Q: The target is the acetolactate synthase small subunit from Haemophilus influenzae.

Target sequence: MRRILSVLLENESGALSRVVGLFSQRAFNIESLTVAPTDDPTLSRMTIEAVGDAQALEQIEKQLHKLVDVFKVVNLSEQEHIEREIVLAKVRAVGSSRDEIKRLADIFRGQIVDVTPKSYTIQLSGTNDKVDAFISALKEETTLLEIVRSGLISVSRGEKNIL

Starting minibinder sequence: SREEELRRPFPNPVTINLSLQRGDRERIANVQLPAGVTLAKVIRLMKQFVTLFGRQLGVSDAEIRALADRIERDGAFTHDGNGVLLEIRLEVAQ

A: All structures and outcomes discussed here are computed predictions, plausible but unverified by measurement.

Q: Assume the binder's Asn30 to Pro were introduced. Is binding predicted to drop?

A: Yes, it's predicted to drop sharply. Asn30, in the binder's second strand, forms backbone hydrogen bonds with target Leu33 and Val35 and also bonds to the backbone of target Ser150. With proline, no reliable bound arrangement emerges. Proline lacks an amide hydrogen and constrains the backbone, so it probably disrupts the strand pairing. The starting design remains the template, the best design so far, on which each round builds.

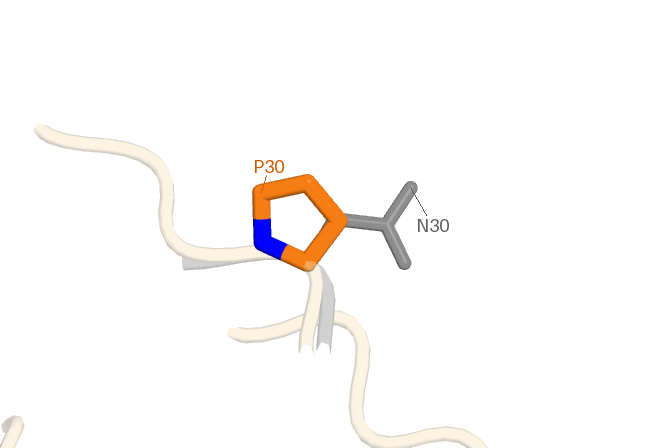
Asn30 to Pro, with the old binder overlaid on the new pose, the old side chain gray and the new orange; target residues, blue when drawn, are out of range here. These views use one predicted model apiece and draw its polar contacts as dashes; only those that persist from model to model count as bonds in the text.

Q: How would you classify Leu33 to Tyr with Gln56 to Thr: binding increased, decreased or unchanged?

A: Greatly decreased, in the prediction. Binder Leu33 rests against target Ser13, while Gln56, in the second helix, touches target Asn29 and Ile30 and bonds to the latter's backbone. The altered binder has no dependable placement, and neither replacement can be blamed individually.

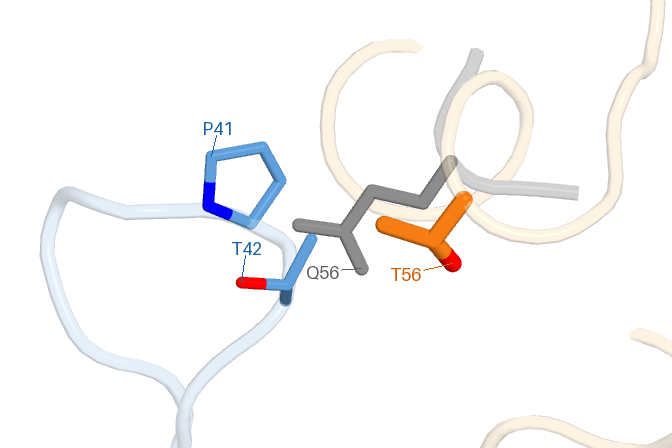
Gln56 to Thr, with the old binder overlaid on the new pose and target Pro41 and Thr42 drawn.

Q: Which direction does binding move with Lys41 to Glu?

A: Upward, as modelled. Lysine, in the second helix, only grazes target Ser13, whereas glutamate hydrogen-bonds to it. A carboxylate is a good acceptor for a serine hydroxyl, which seems to outweigh the like charge of nearby target Glu12. Glu41 enters the template.

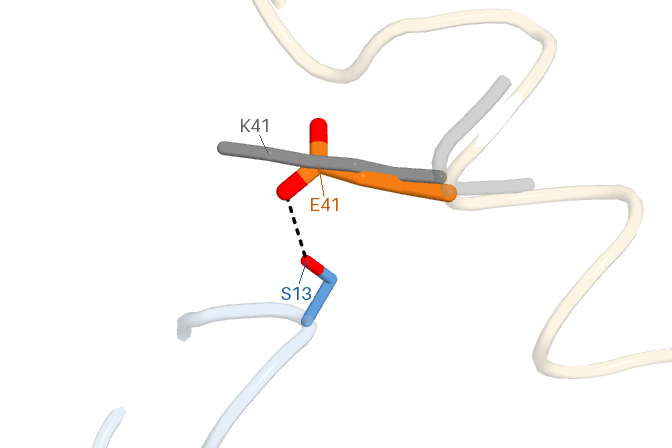
Lys41 to Glu, beside target Ser13.

Q: Assume Val92 to Ala were introduced. Is binding predicted to drop?

A: No, it's predicted to stay about level. Neither residue at this fourth-strand position keeps contact with the target. Binder Arg25 gains salt bridges to target Glu31 and Glu49 without evident benefit, and the template keeps valine.

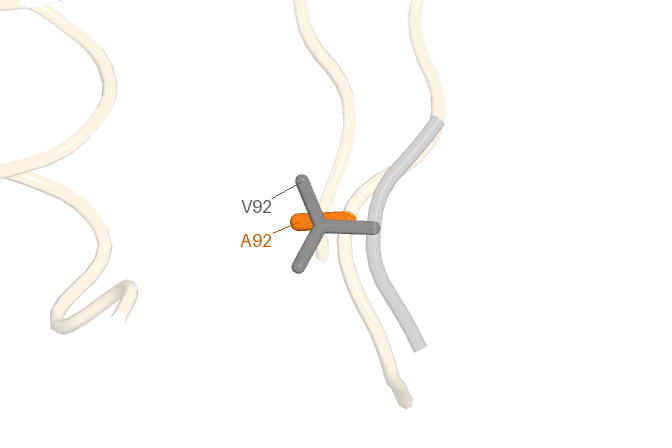
Val92 to Ala, with no target residue near enough to draw.

Q: How would you classify the effect of Ile28 to Ser?

A: Predicted binding decreases. Ile28, in the second strand, pairs with the backbones of target Glu31 and Leu33 and lies against target Arg149 and Gly151. Serine keeps only the Leu33 pairing. It is probably too short to supply the packing that steadies this stretch of strand.

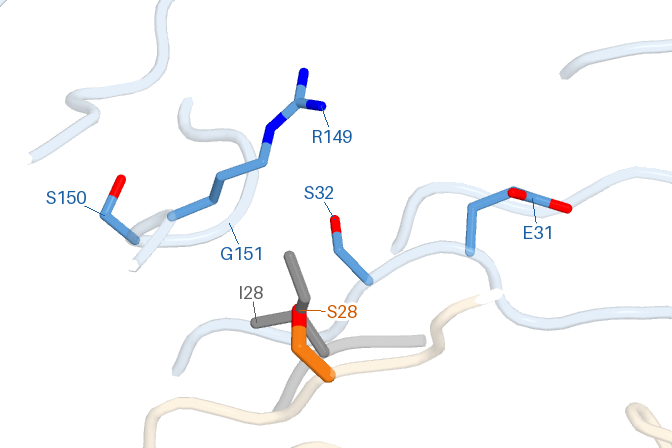
Ile28 to Ser, among target Glu31, Ser32, Arg149, Ser150 and Gly151.

Q: Which way does binding move with Val84 to Ile?

A: Nowhere much; the prediction stays flat. This fourth-strand position has no lasting target contact before or after, so the extra carbon apparently has nothing to offer the interface. The template stands.

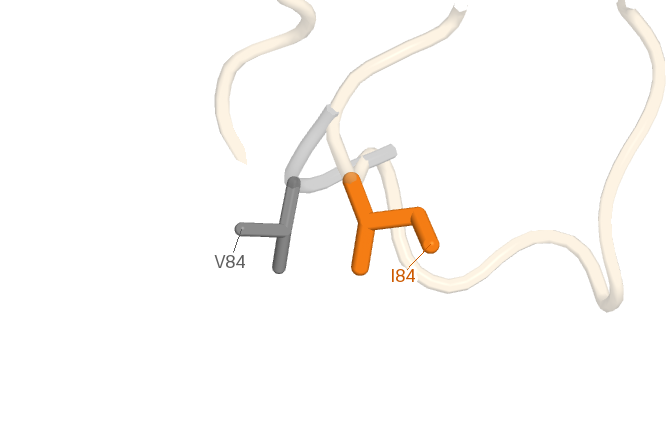
Val84 to Ile, with no target residue in drawing range.

Q: Suppose the next round brings Glu26 to Gln. Is binding expected to fall?

A: No, it's expected to hold roughly steady. Both side chains merely brush target Glu31 and Arg149 from the second strand, and glutamine also skims target Ile147. Such light contact may explain why removing the charge matters little here. Glu26 stays.

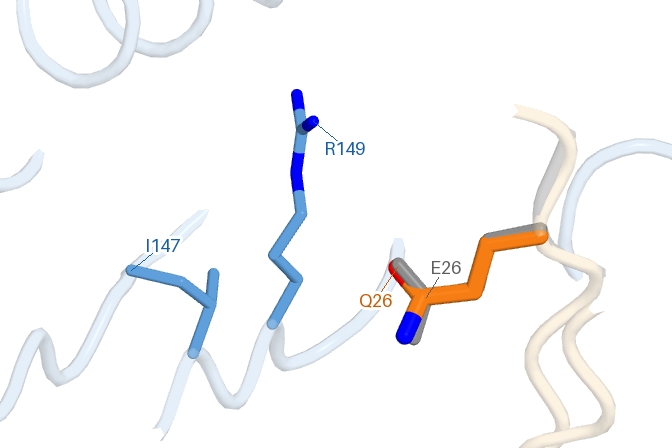
Glu26 to Gln, near target Ile147 and Arg149.

Q: Is binding increased, decreased or unchanged by Met46 to Gln with Phe53 to Trp?

A: Decreased, by prediction. Both sit in the second helix, where position 46 makes no consistent target contact. Position 53 trades packing against target Ile30 for a hydrogen bond to its backbone, and binder Gln56 also stops packing there. This round alone cannot separate the two replacements, and the pair is dropped.

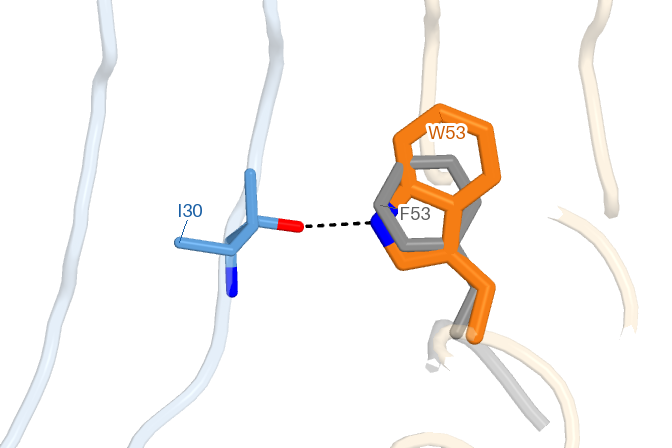
Phe53 to Trp, beside target Ile30.

Q: Which direction does binding take with Asn30 to Leu and Arg89 to Trp?

A: Neither; computed binding is about the same. Leu30 preserves the backbone pairing with target Leu33 and Val35. It loses the hydrogen bond to target Ser150 but packs against that residue and target Thr34. In the fourth strand, Arg89 leans on target Val148, which tryptophan hardly reaches. Gains and losses may cancel, and the template takes neither replacement.

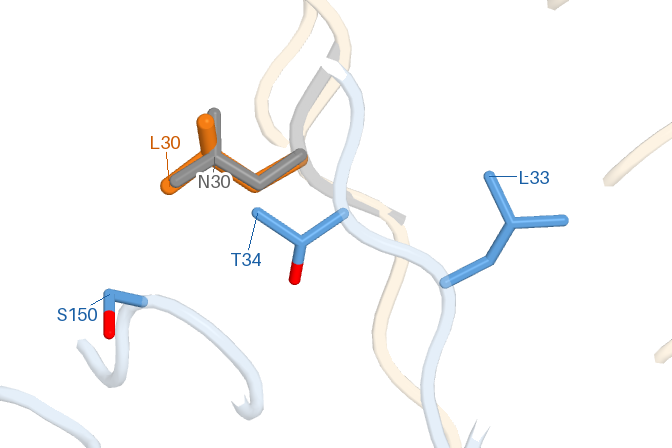
Asn30 to Leu, with target Leu33, Thr34 and Ser150.

Q: Assume Phe53 to Trp were introduced alone. Is binding predicted to drop?

A: No, it's predicted to rise. Tryptophan now keeps the packing against target Ile30 while adding a hydrogen bond to its backbone, plausibly through the ring NH that phenylalanine lacks. Binder Glu26 also gains a salt bridge to target Arg149. Trp53 joins the template.

This points to Met46 to Gln as the liability in the earlier pair, perhaps because a polar residue there disturbs the binder's own packing.

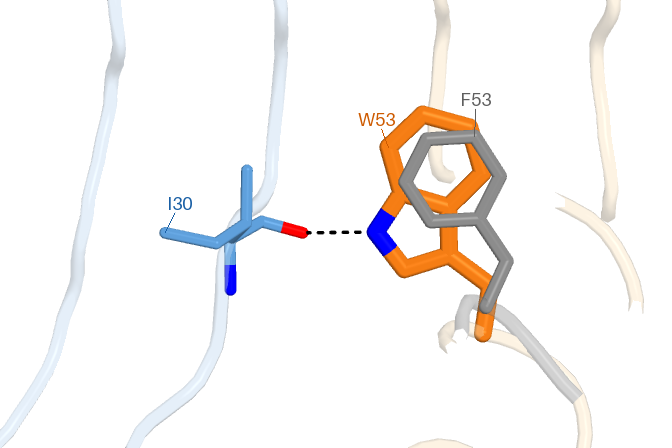
Phe53 to Trp, shown with target Ile30.

Q: How would you classify the reversal, Glu41 to Lys?

A: As a large predicted decrease. Glutamate's hydrogen bond and packing with target Ser13 give way to a glancing touch. Although lysine removes the like charge near target Glu12, engaging the serine appears to matter more, consistent with the earlier round at this position.

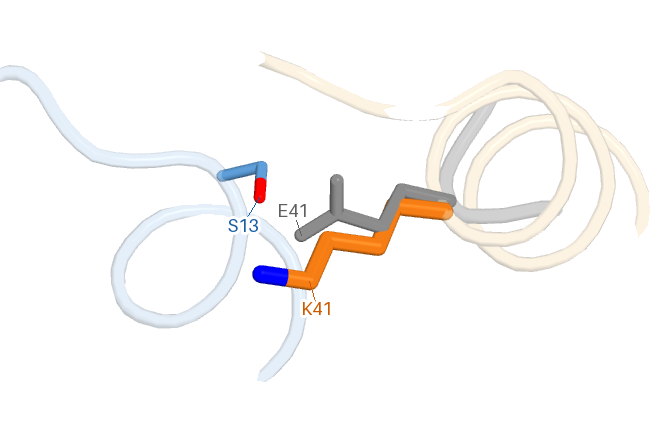
Glu41 to Lys, beside target Ser13.

Q: Where does binding go with Arg27 to Asn plus Val31 to Met?

A: Downward, as modelled. Both are in the second strand. Asn27 still touches target Glu31, but bonds to target Asn29 instead of the backbone of target Ile30. Met31 keeps valine's contacts with target Leu16 and Val35 and adds target Leu33. Elsewhere, binder Glu41 loses its bond to target Ser13. The lost bonds may outweigh the added packing, though neither replacement is isolated.

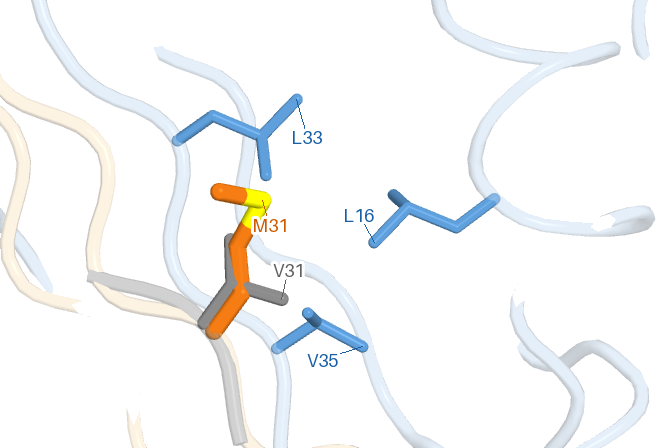
Val31 to Met, among target Leu16, Leu33 and Val35.

Q: Assume Ile28 to Gln and Arg44 to Thr came together. Is binding predicted to drop?

A: No, it's predicted to remain about level. Unlike serine, Gln28 retains both backbone pairings and the packing against target Arg149, and it also bonds to that arginine's backbone. This suggests that reach matters more than hydrophobicity here. Position 44, in the second helix, only skims the target either way. The template is unchanged.

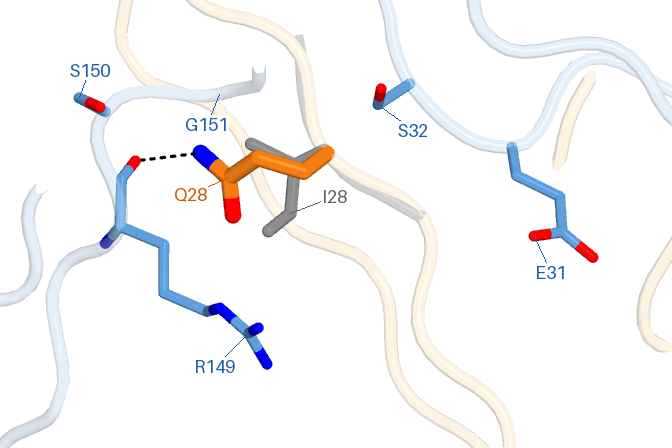
Ile28 to Gln, among target Glu31, Ser32, Arg149, Ser150 and Gly151.

Q: Does Asn30 to His leave binding increased, decreased or unchanged?

A: Greatly decreased, in the prediction. Histidine maintains the strand pairing and touches target Thr34, but loses both the hydrogen bond and the packing with target Ser150. The leucine variant also lacks that bond yet holds level, so lost packing or an awkward fit of the ring is the likelier cause.

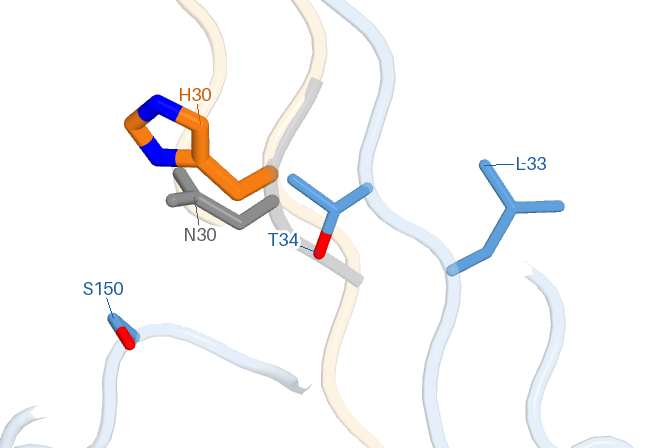
Asn30 to His, with target Leu33, Thr34 and Ser150.

Q: Which direction does binding move with Val37 to Thr?

A: Nowhere; it's predicted to stay essentially flat. This loop position only brushes target Ser13 with either residue. Threonine resembles valine in shape, and its hydroxyl finds no steady partner on the target. The template keeps Val37.

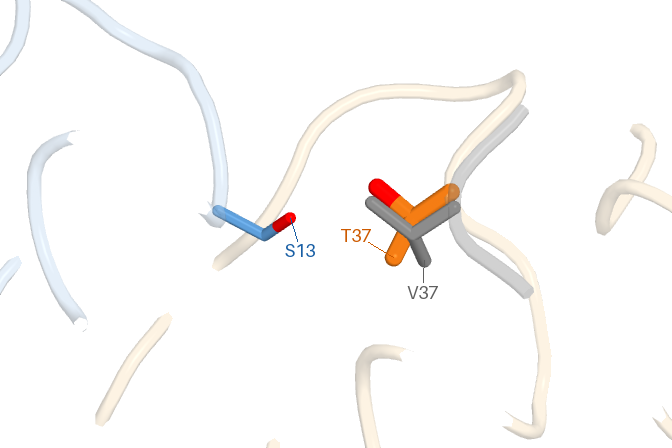
Val37 to Thr, near target Ser13.

Q: Suppose Arg27 to His were introduced. Is binding expected to weaken?

A: Yes, it's expected to weaken greatly. Histidine retains the bond to the backbone of target Ile30 but no longer lies against target Glu31, and binder Glu26 loses its salt bridge to target Arg149. A long, positive side chain probably suits the acidic Glu31 better than a short, mostly neutral ring.

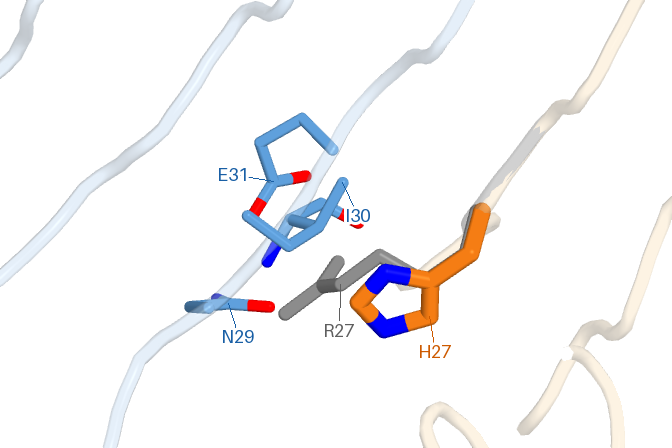
Arg27 to His, with target Asn29, Ile30 and Glu31.

Q: How would you classify Leu52 to Gln?

A: As a steep decrease in predicted binding. Leu52 extends from the second helix onto target Phe23, and with glutamine the binder cannot be placed with confidence. A polar amide is presumably a poor substitute in this hydrophobic contact, though there are no trustworthy new contacts to examine.

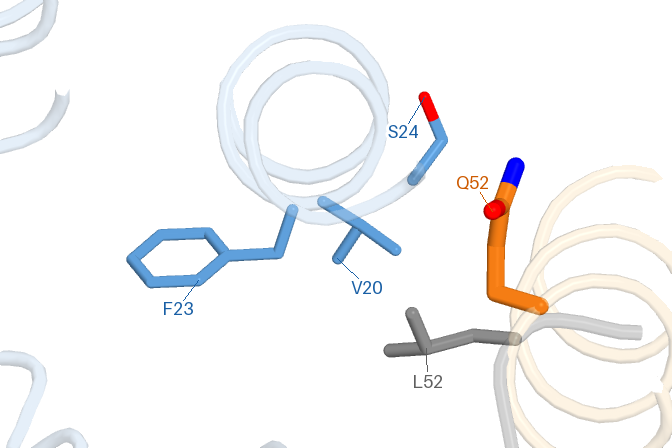
Leu52 to Gln, with target Val20, Phe23 and Ser24.

Q: Which way does binding go with Leu45 to Met?

A: Far downward, as computed. Leu45, also in the second helix, sits against target Leu16 and Ser17. Methionine keeps Leu16 but shifts to target Ser13. Both side chains are hydrophobic, so leucine's branched shape may be what fits, although this modest shift doesn't fully explain so large a loss.

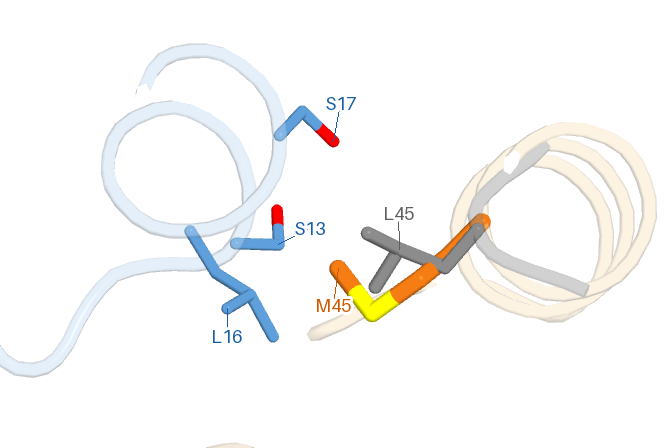
Leu45 to Met, with target Ser13, Leu16 and Ser17.

Q: Assume Phe49 to Leu and Ala62 to Asp were introduced. Is binding predicted to drop?

A: No, it's predicted to rise. In the second helix, Leu49 keeps phenylalanine's contact with target Val20 and gives up target Leu33. Binder Leu45 now reaches Val20 too, and binder Leu52 meets target Ser24, so the smaller residue may let the helix settle differently. Position 62, in the third helix, has no stable target contact before or after. Neither replacement can take sole credit, and both enter the template.

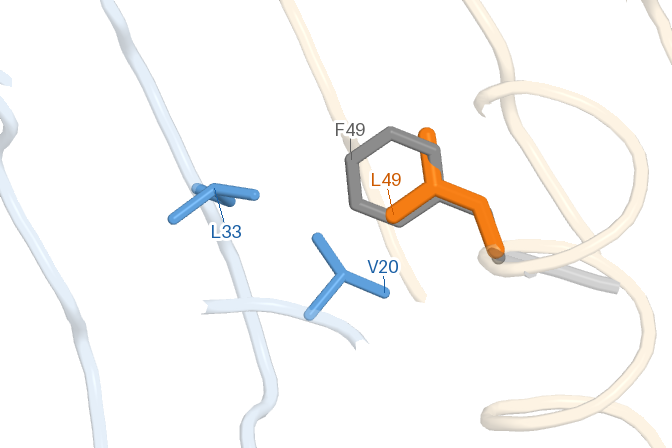
Phe49 to Leu, with target Val20 and Leu33.

Q: Which design is best overall?

A: The one carrying Lys41 to Glu, Phe49 to Leu, Phe53 to Trp and Ala62 to Asp. It is predicted to bind far better than the starting design, with a confidently modelled interface.

Final sequence: SREEELRRPFPNPVTINLSLQRGDRERIANVQLPAGVTLAEVIRLMKQLVTLWGRQLGVSDDEIRALADRIERDGAFTHDGNGVLLEIRLEVAQ

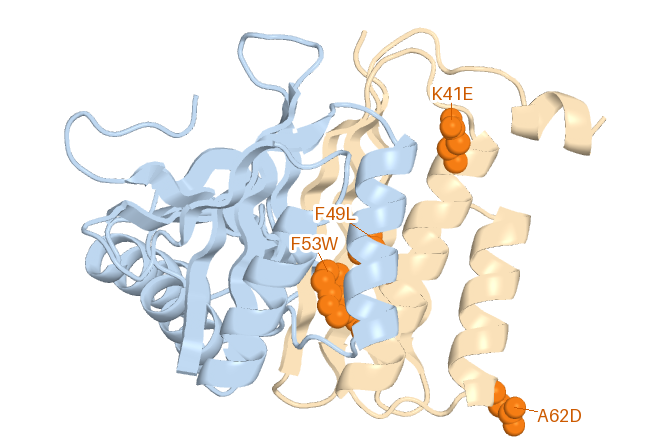
The whole final complex, with the target pale blue, the binder pale orange and side chains that differ from the start as orange spheres.

Q: What does this target want from a binder?

A: The predictions favor a binder strand that pairs with the backbones of target Glu31, Leu33 and Val35, through binder positions 28, 30 and 32. Along it, they prefer arginine at 27, a side chain at 28 large enough to lie against target Arg149, and one at 30 that keeps contact with target Ser150, as asparagine and leucine do.

They also favor a helix covering target Leu16, Val20 and Phe23, with leucines at binder positions 45 and 52. Leucine at 49 is supported only together with Asp62. Flanking that hydrophobic patch, binder Glu41 supplies a hydrogen-bond acceptor for target Ser13, and binder Trp53 a donor for the backbone of target Ile30.

The predictions argue against proline or histidine at binder position 30, serine at 28, histidine at 27, lysine at 41, methionine at 45, and glutamine at 52 or, alongside Trp53, at 46. Conservative replacements at the fringe of the interface or beyond it leave predicted binding about where it is.